# Fitting an antibody to the BRCT domain of a bacterial DNA ligase

A protein surface that mixes hydrophobic side chains with charged and polar ones poses a double problem. A binder must cover the first kind closely while supplying partners for any of the second that it takes away from water. Here the surface belonged to the BRCT domain of DNA ligase from Vibrio cholerae serotype O1, and the binder was an antibody Fv.

Target sequence: AVDSALAGKIVVLTGSFTQLSRNDAKAALQALGAKVTGSVSKNTDIVFAGEAAGSKLAKATELGIQVFDEQALIEFLK

Starting heavy and light chains: VH: EVQLQQSGAELVRPGALVKLSCKASGFTFRNHNVHWVKQRPEQGLEWIGRIILLINFIIYDPKFQGKASITADTSSNTAYLQLSSLTSEDTAVYYCARGLKLKISTLMDYWGQGTSVTVSS VL: DIQMTQSPASLSVSVGETVTITCRASENIGSDLAWYQQKQGKSPQLLVYAADKLEDGVPSRFSGSGSGTQYSLKINSLQSEDFGNYYCQHSYDSPYVTFGGGTKLEIK

Numbering runs sequentially along each chain. All structures and outcomes below were model predictions, with no experimental test behind them.

At the start, heavy N33 and S105 hydrogen-bonded to target D24, with heavy I52 resting against it. In CDR-H2, heavy L54 covered target Q19 and L20, I55 met target I74, L77 and K78, and F57 and I59 lay along the target helix bearing A27, A28, A31 and L32. Light D93 formed a salt bridge with target K26. Each trial was compared with the incumbent, the best design up to that point.

## Trial 1: heavy N to T at position 33, I to G at 52, K to W at 103

Checked in silico, these changes looked like a downgrade. Heavy N33 and I52 had both engaged target D24, while heavy K103 had no steady partner. The variant had no reliable pose. Shortening both neighbors of the aspartate may have left it poorly supported.

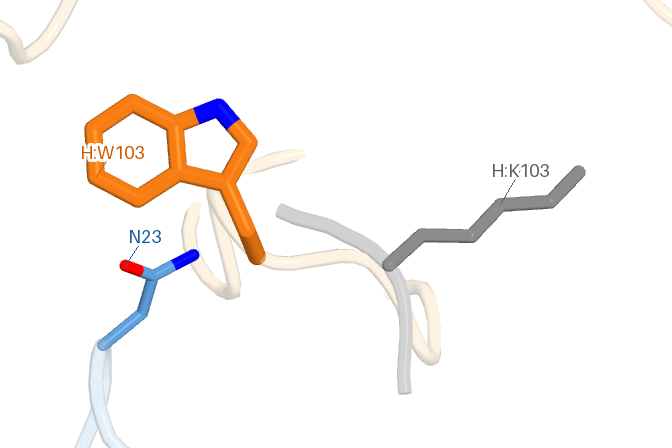
Heavy K to W at position 103 near target N23, laid onto the earlier pose, with the old side chain gray, the new orange and target residues blue. These views use one predicted model apiece and draw its polar contacts as dashes; a bond that most other predictions lack is treated as absent in the text.

## Trial 2: heavy N to R at position 33, F to N at 57; light S to N at 94

This variant gave a predicted affinity loss. No binding arrangement emerged with confidence. Heavy F57 had covered target A28, A31 and L32, a nonpolar patch that asparagine would probably suit poorly. The hydrogen bond from heavy N33 was also at stake, whereas light S94 had only grazed target Q30.

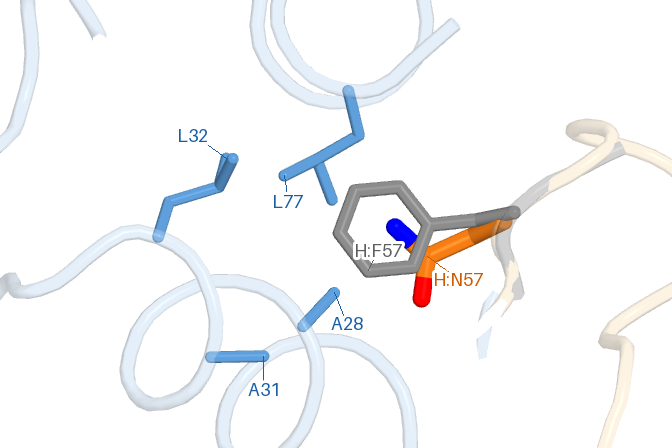
Heavy F to N at position 57, laid onto the earlier pose, with target A28, A31, L32 and L77.

## Trial 3: heavy S to R at position 105; light D to L at 93

Introducing this pair was predicted to lower binding. The pose became uncertain. Leucine could not reproduce light D93's salt bridge to target K26 or hydrogen bond to Q30. Arginine can pair with aspartate, but may have been too long to replace heavy S105 beside target D24.

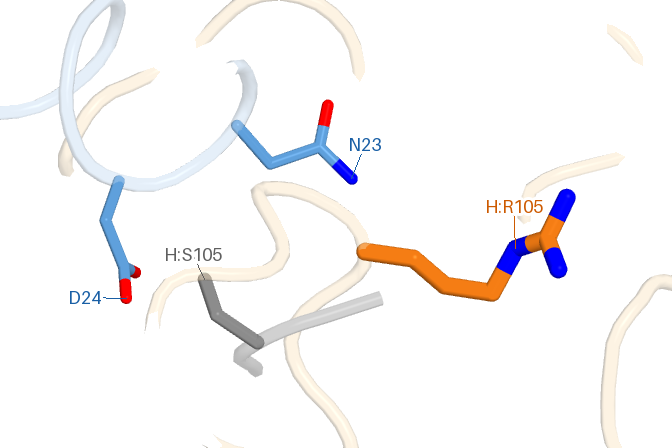
Heavy S to R at position 105, laid onto the earlier pose, with target N23 and D24.

## Trial 4: heavy I to L at position 55, S to V at 105; light S to R at 94

In silico, this set looked like a step down. The variant could not be placed reliably. Valine lacked the hydroxyl that heavy S105 had offered target D24, and leucine shifted the branch point of heavy I55 against target I74, L77 and K78. Either could have mattered, as could the bulkier light R94.

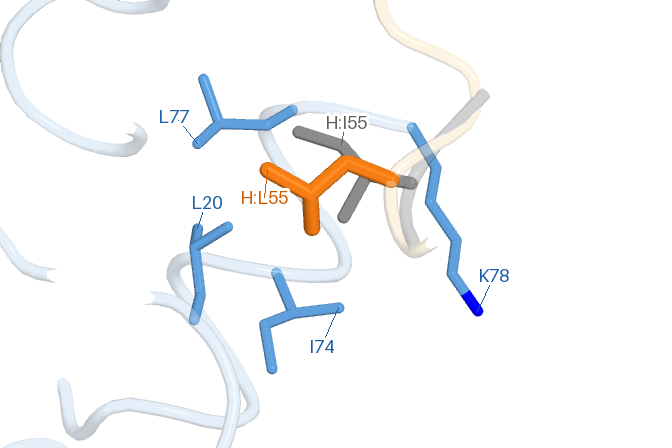
Heavy I to L at position 55, laid onto the earlier pose, with target L20, I74, L77 and K78.

## Trial 5: heavy L to I at position 54; light E to A at 55

The variant showed a large predicted affinity gain and became the incumbent. Heavy L54 had touched target Q19 and L20; I54 kept L20. Light position 55 had no steady contact either way. Elsewhere, the backbone of heavy K103 gained a hydrogen bond to target N23, and light P95 reached target A31. The binder may have seated better, though neither change was isolated.

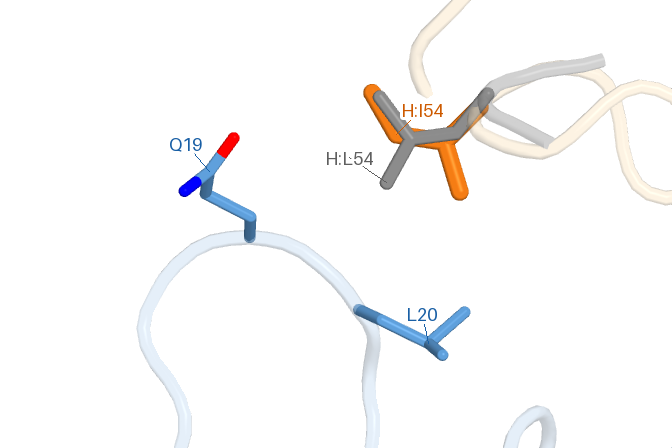
Heavy L to I at position 54, with target Q19 and L20.

## Trial 6: heavy I to L at position 55, S to L at 105

Introducing these leucines was predicted to lower binding sharply. No dependable pose remained. Heavy I55 had been nestled among target L20, I74, L77 and K78, and heavy S105 had hydrogen-bonded to D24. As in trial 4, reshaping the first while removing the second's hydroxyl left their effects inseparable.

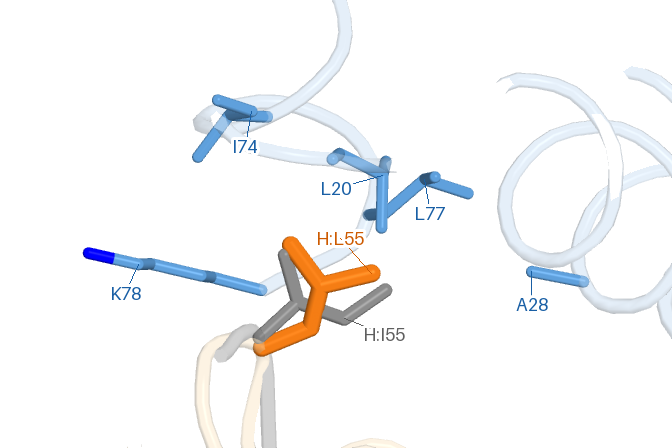
Heavy I to L at position 55, laid onto the earlier pose, with target L20, A28, I74, L77 and K78.

## Trial 7: heavy N to D at position 31, I to F at 104, T to N at 106

Checked computationally, this trio looked like an upgrade and was carried forward. Heavy position 31 stayed out of steady contact, F104 lost isoleucine's faint touch on target N23, and N106 newly brushed N23 and D24.

The benefit was probably indirect. Heavy R50 gained a salt bridge to target D24, and heavy L102 settled against target T18 and Q19. These apparently outweighed the lost hydrogen bonds from heavy K103 to target N23 and light D93 to target Q30, and heavy I59's lost contact with target A31.

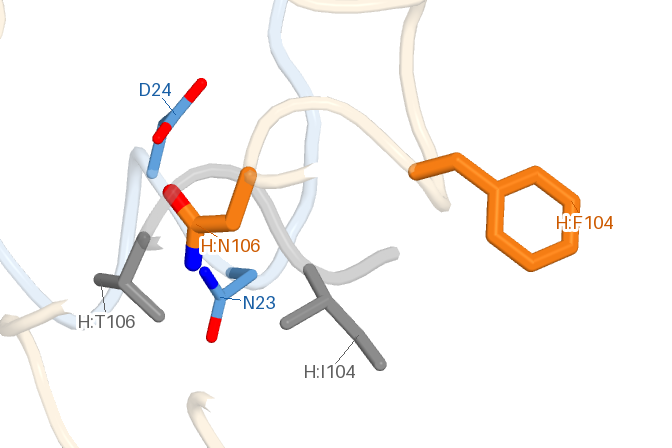
Heavy T to N at position 106 and I to F at 104, with target N23 and D24.

## Trial 8: heavy I to R at position 52, I to Q at 54; light P to M at 95

Predicted affinity fell, and the binder adopted a different pose. Heavy position 52 left target D24 to hydrogen-bond with the backbone of F76, L77 and K78, while heavy 54 moved from target I74 to V2. Light 95 exchanged target A27 for Q19, I74 and L77. Making two hydrophobic CDR-H2 residues polar may have undermined the earlier fit.

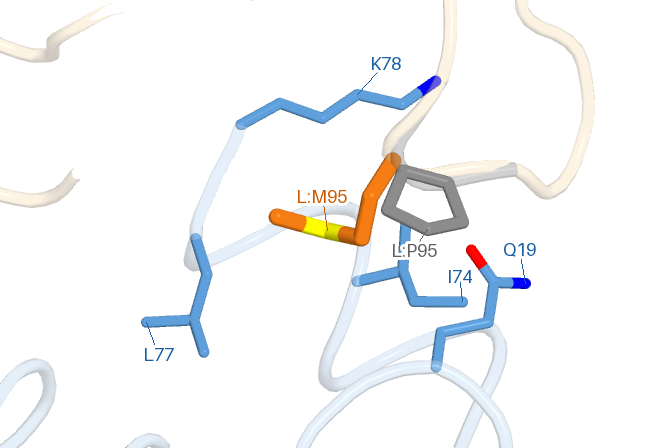
Light P to M at position 95, with the old binder laid onto the new pose, beside target Q19, I74, L77 and K78.

## Trial 9: heavy I to F at position 54, L to G at 102; light D to P at 93

Introducing these changes was expected to weaken binding greatly. Heavy F54 added target Q19 and L20 to isoleucine's contact with I74, but heavy G102 only skimmed the loop that leucine had covered, and light P93 gave up the bridge to target K26. Heavy I55 and F57 also lost some partners. New light-chain backbone hydrogen bonds to target N23 evidently did not compensate.

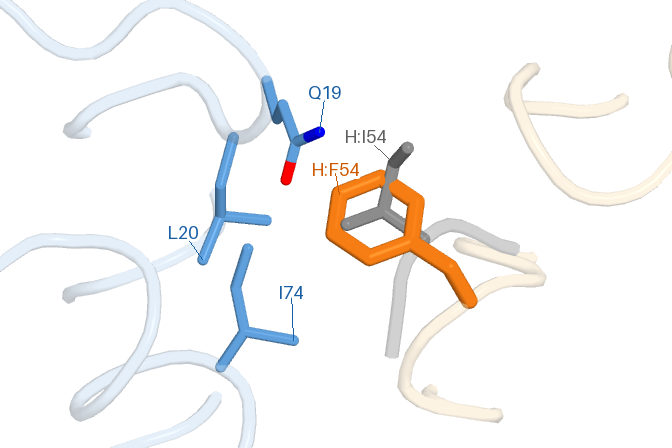
Heavy I to F at position 54, with target Q19, L20 and I74.

## Trial 10: heavy F to V at position 57, L to Y at 102, S to Y at 105

In silico, this looked like a major downgrade. The pose was unresolved. Valine offered less surface than heavy F57 for target A28, A31 and L32. The tyrosines may have crowded the places where heavy L102 had met target T18 and Q19, and heavy S105 had hydrogen-bonded to S21 and D24.

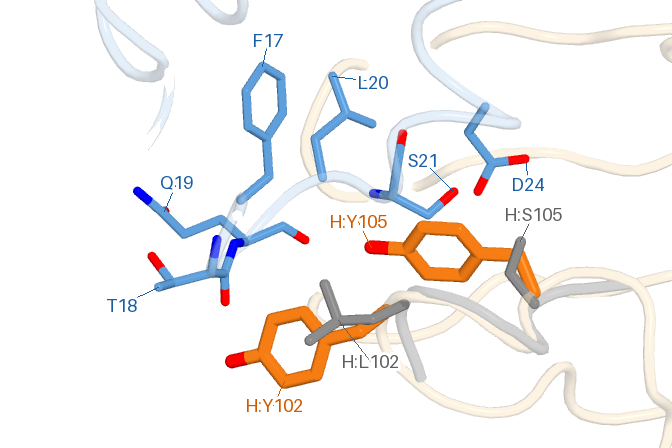
Heavy L to Y at position 102 and S to Y at 105, laid onto the earlier pose, with target F17 through S21 and D24.

## Trial 11: heavy I to E at position 54, F to W at 57, L to V at 102

This variant gave a large predicted affinity loss. No trustworthy complex emerged. Glutamate put charge where heavy I54 had touched hydrophobic target I74, tryptophan enlarged the ring against the target helix, and valine shortened the reach toward target T18 and Q19. Each was a plausible culprit.

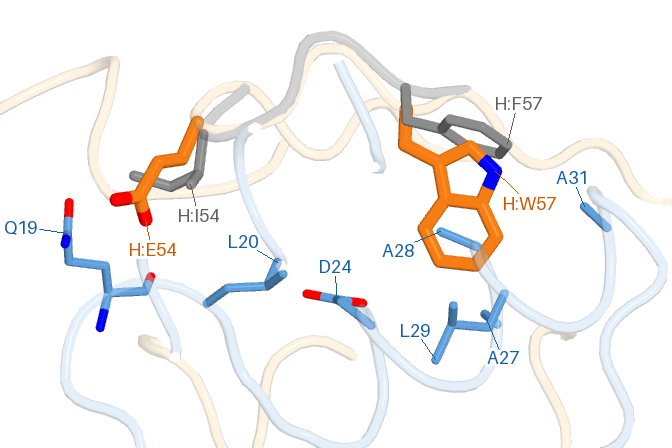
Heavy F to W at position 57 and I to E at 54, laid onto the earlier pose, with target residues including Q19, L20, A28 and A31.

## Trial 12: heavy R to T at position 30, H to Y at 32, I to Q at 58

Introducing these changes was predicted to raise binding, and all three entered the incumbent. Heavy R30 had sat near target K78, positive against positive, so neutral threonine plausibly relieved a repulsion. None of the new residues made steady contact, leaving any contribution from heavy Y32 or Q58 unexplained.

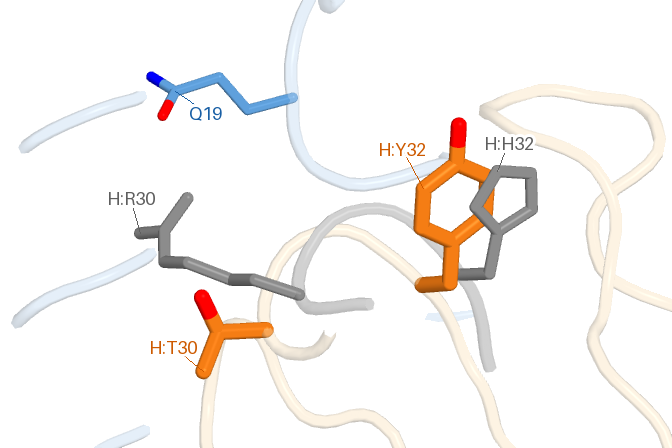
Heavy R to T at position 30 and H to Y at 32, with target Q19.

## Trial 13: heavy I to H at position 54; light S to T at 94

Checked in silico, the pair looked like a downgrade. Heavy I54 had by then spanned target Q19, L20 and I74. Histidine kept only Q19, hydrogen-bonding to its backbone, while light 94 remained marginal. Despite some new contacts elsewhere, heavy R50 lost its bridge to target D24. That loss and the reduced hydrophobic cover may explain the decline.

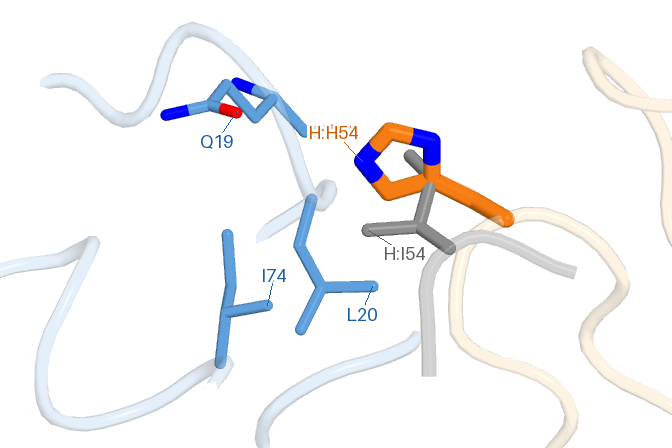
Heavy I to H at position 54, with target Q19, L20 and I74.

## Trial 14: heavy R to Y at position 50, I to W at 55, L to F at 102

Predicted affinity dropped steeply. The variant had no convincing placement. Tyrosine removed the charge that had paired heavy R50 with target D24, and bulky rings may have fitted poorly where heavy I55 and L102 had lain against the target.

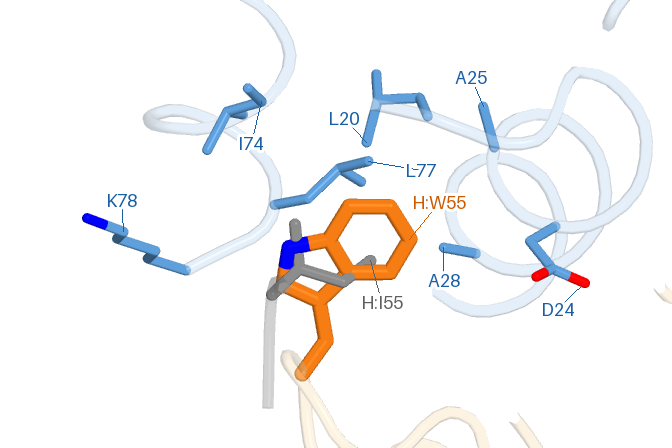
Heavy I to W at position 55, with target residues including L20, I74, L77 and K78.

## Trial 15: heavy I to V at position 59, L to I at 102, S to Y at 105

Introducing this set was predicted to reduce binding markedly. Heavy V59 only grazed target A27, I102 fell away from T18 and Q19, and Y105 kept neither of serine's hydrogen bonds. Heavy K101 found the backbone of target Q19, apparently too little in return. The loosened CDR-H3 suggested that shape mattered as well as hydrophobicity.

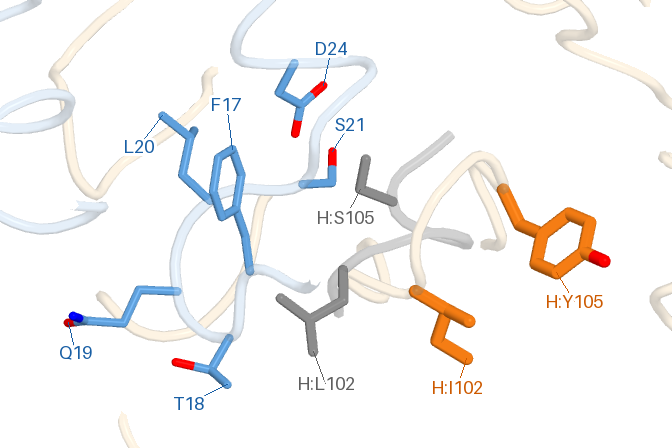
Heavy L to I at position 102 and S to Y at 105, with target F17 through S21 and D24.

## Trial 16: heavy I to W at position 55, S to A at 105

In silico, these changes looked like a severe downgrade. The pose was uncertain. Alanine was small, but lacked heavy S105's hydroxyl for target S21 and D24. Tryptophan may also have overfilled heavy I55's niche among target L20, I74, L77 and K78.

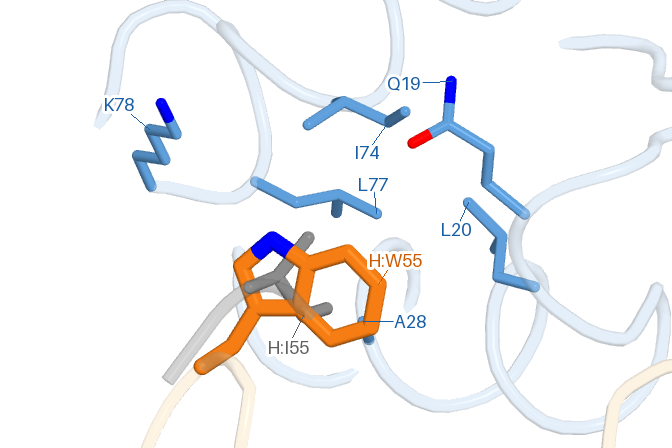
Heavy I to W at position 55, with target Q19, L20, A28, I74, L77 and K78.

## The final design

The best design came from trial 12 and combined the changes of trials 5, 7 and 12. It was predicted to bind far better than the start, with a confidently modelled interface.

Final heavy and light chains: VH: EVQLQQSGAELVRPGALVKLSCKASGFTFTDYNVHWVKQRPEQGLEWIGRIILIINFQIYDPKFQGKASITADTSSNTAYLQLSSLTSEDTAVYYCARGLKLKFSNLMDYWGQGTSVTVSS VL: DIQMTQSPASLSVSVGETVTITCRASENIGSDLAWYQQKQGKSPQLLVYAADKLADGVPSRFSGSGSGTQYSLKINSLQSEDFGNYYCQHSYDSPYVTFGGGTKLEIK

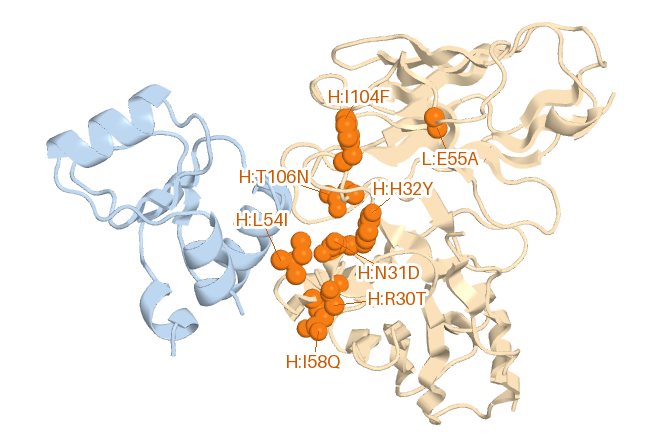
The final complex, with the target pale blue, the binder pale orange and side chains differing from the start as orange spheres.

## What this target wanted from a binder

The predictions favored polar partners around target D24: a positive charge at heavy R50, an amide at heavy N33 and a small hydroxyl at heavy S105, which also reached target S21. Heavy I52 flanked the aspartate, and acidic light D93 answered target K26.

Beside these, they favored closely fitted hydrophobic side chains. Heavy I54 and I55 covered the region around target L20 and I74, heavy F57 lay over target A28, A31 and L32, and heavy L102 met target T18 and Q19. Heavy I59 and light P95 rested on target A27.

Because changes always came together, single-position preferences remained inferences. Still, the predictions argued against losing the hydroxyl or small size of heavy S105, reshaping heavy I55, F57 or L102, making heavy 54 polar, removing either salt bridge, or placing positive charge near target K78.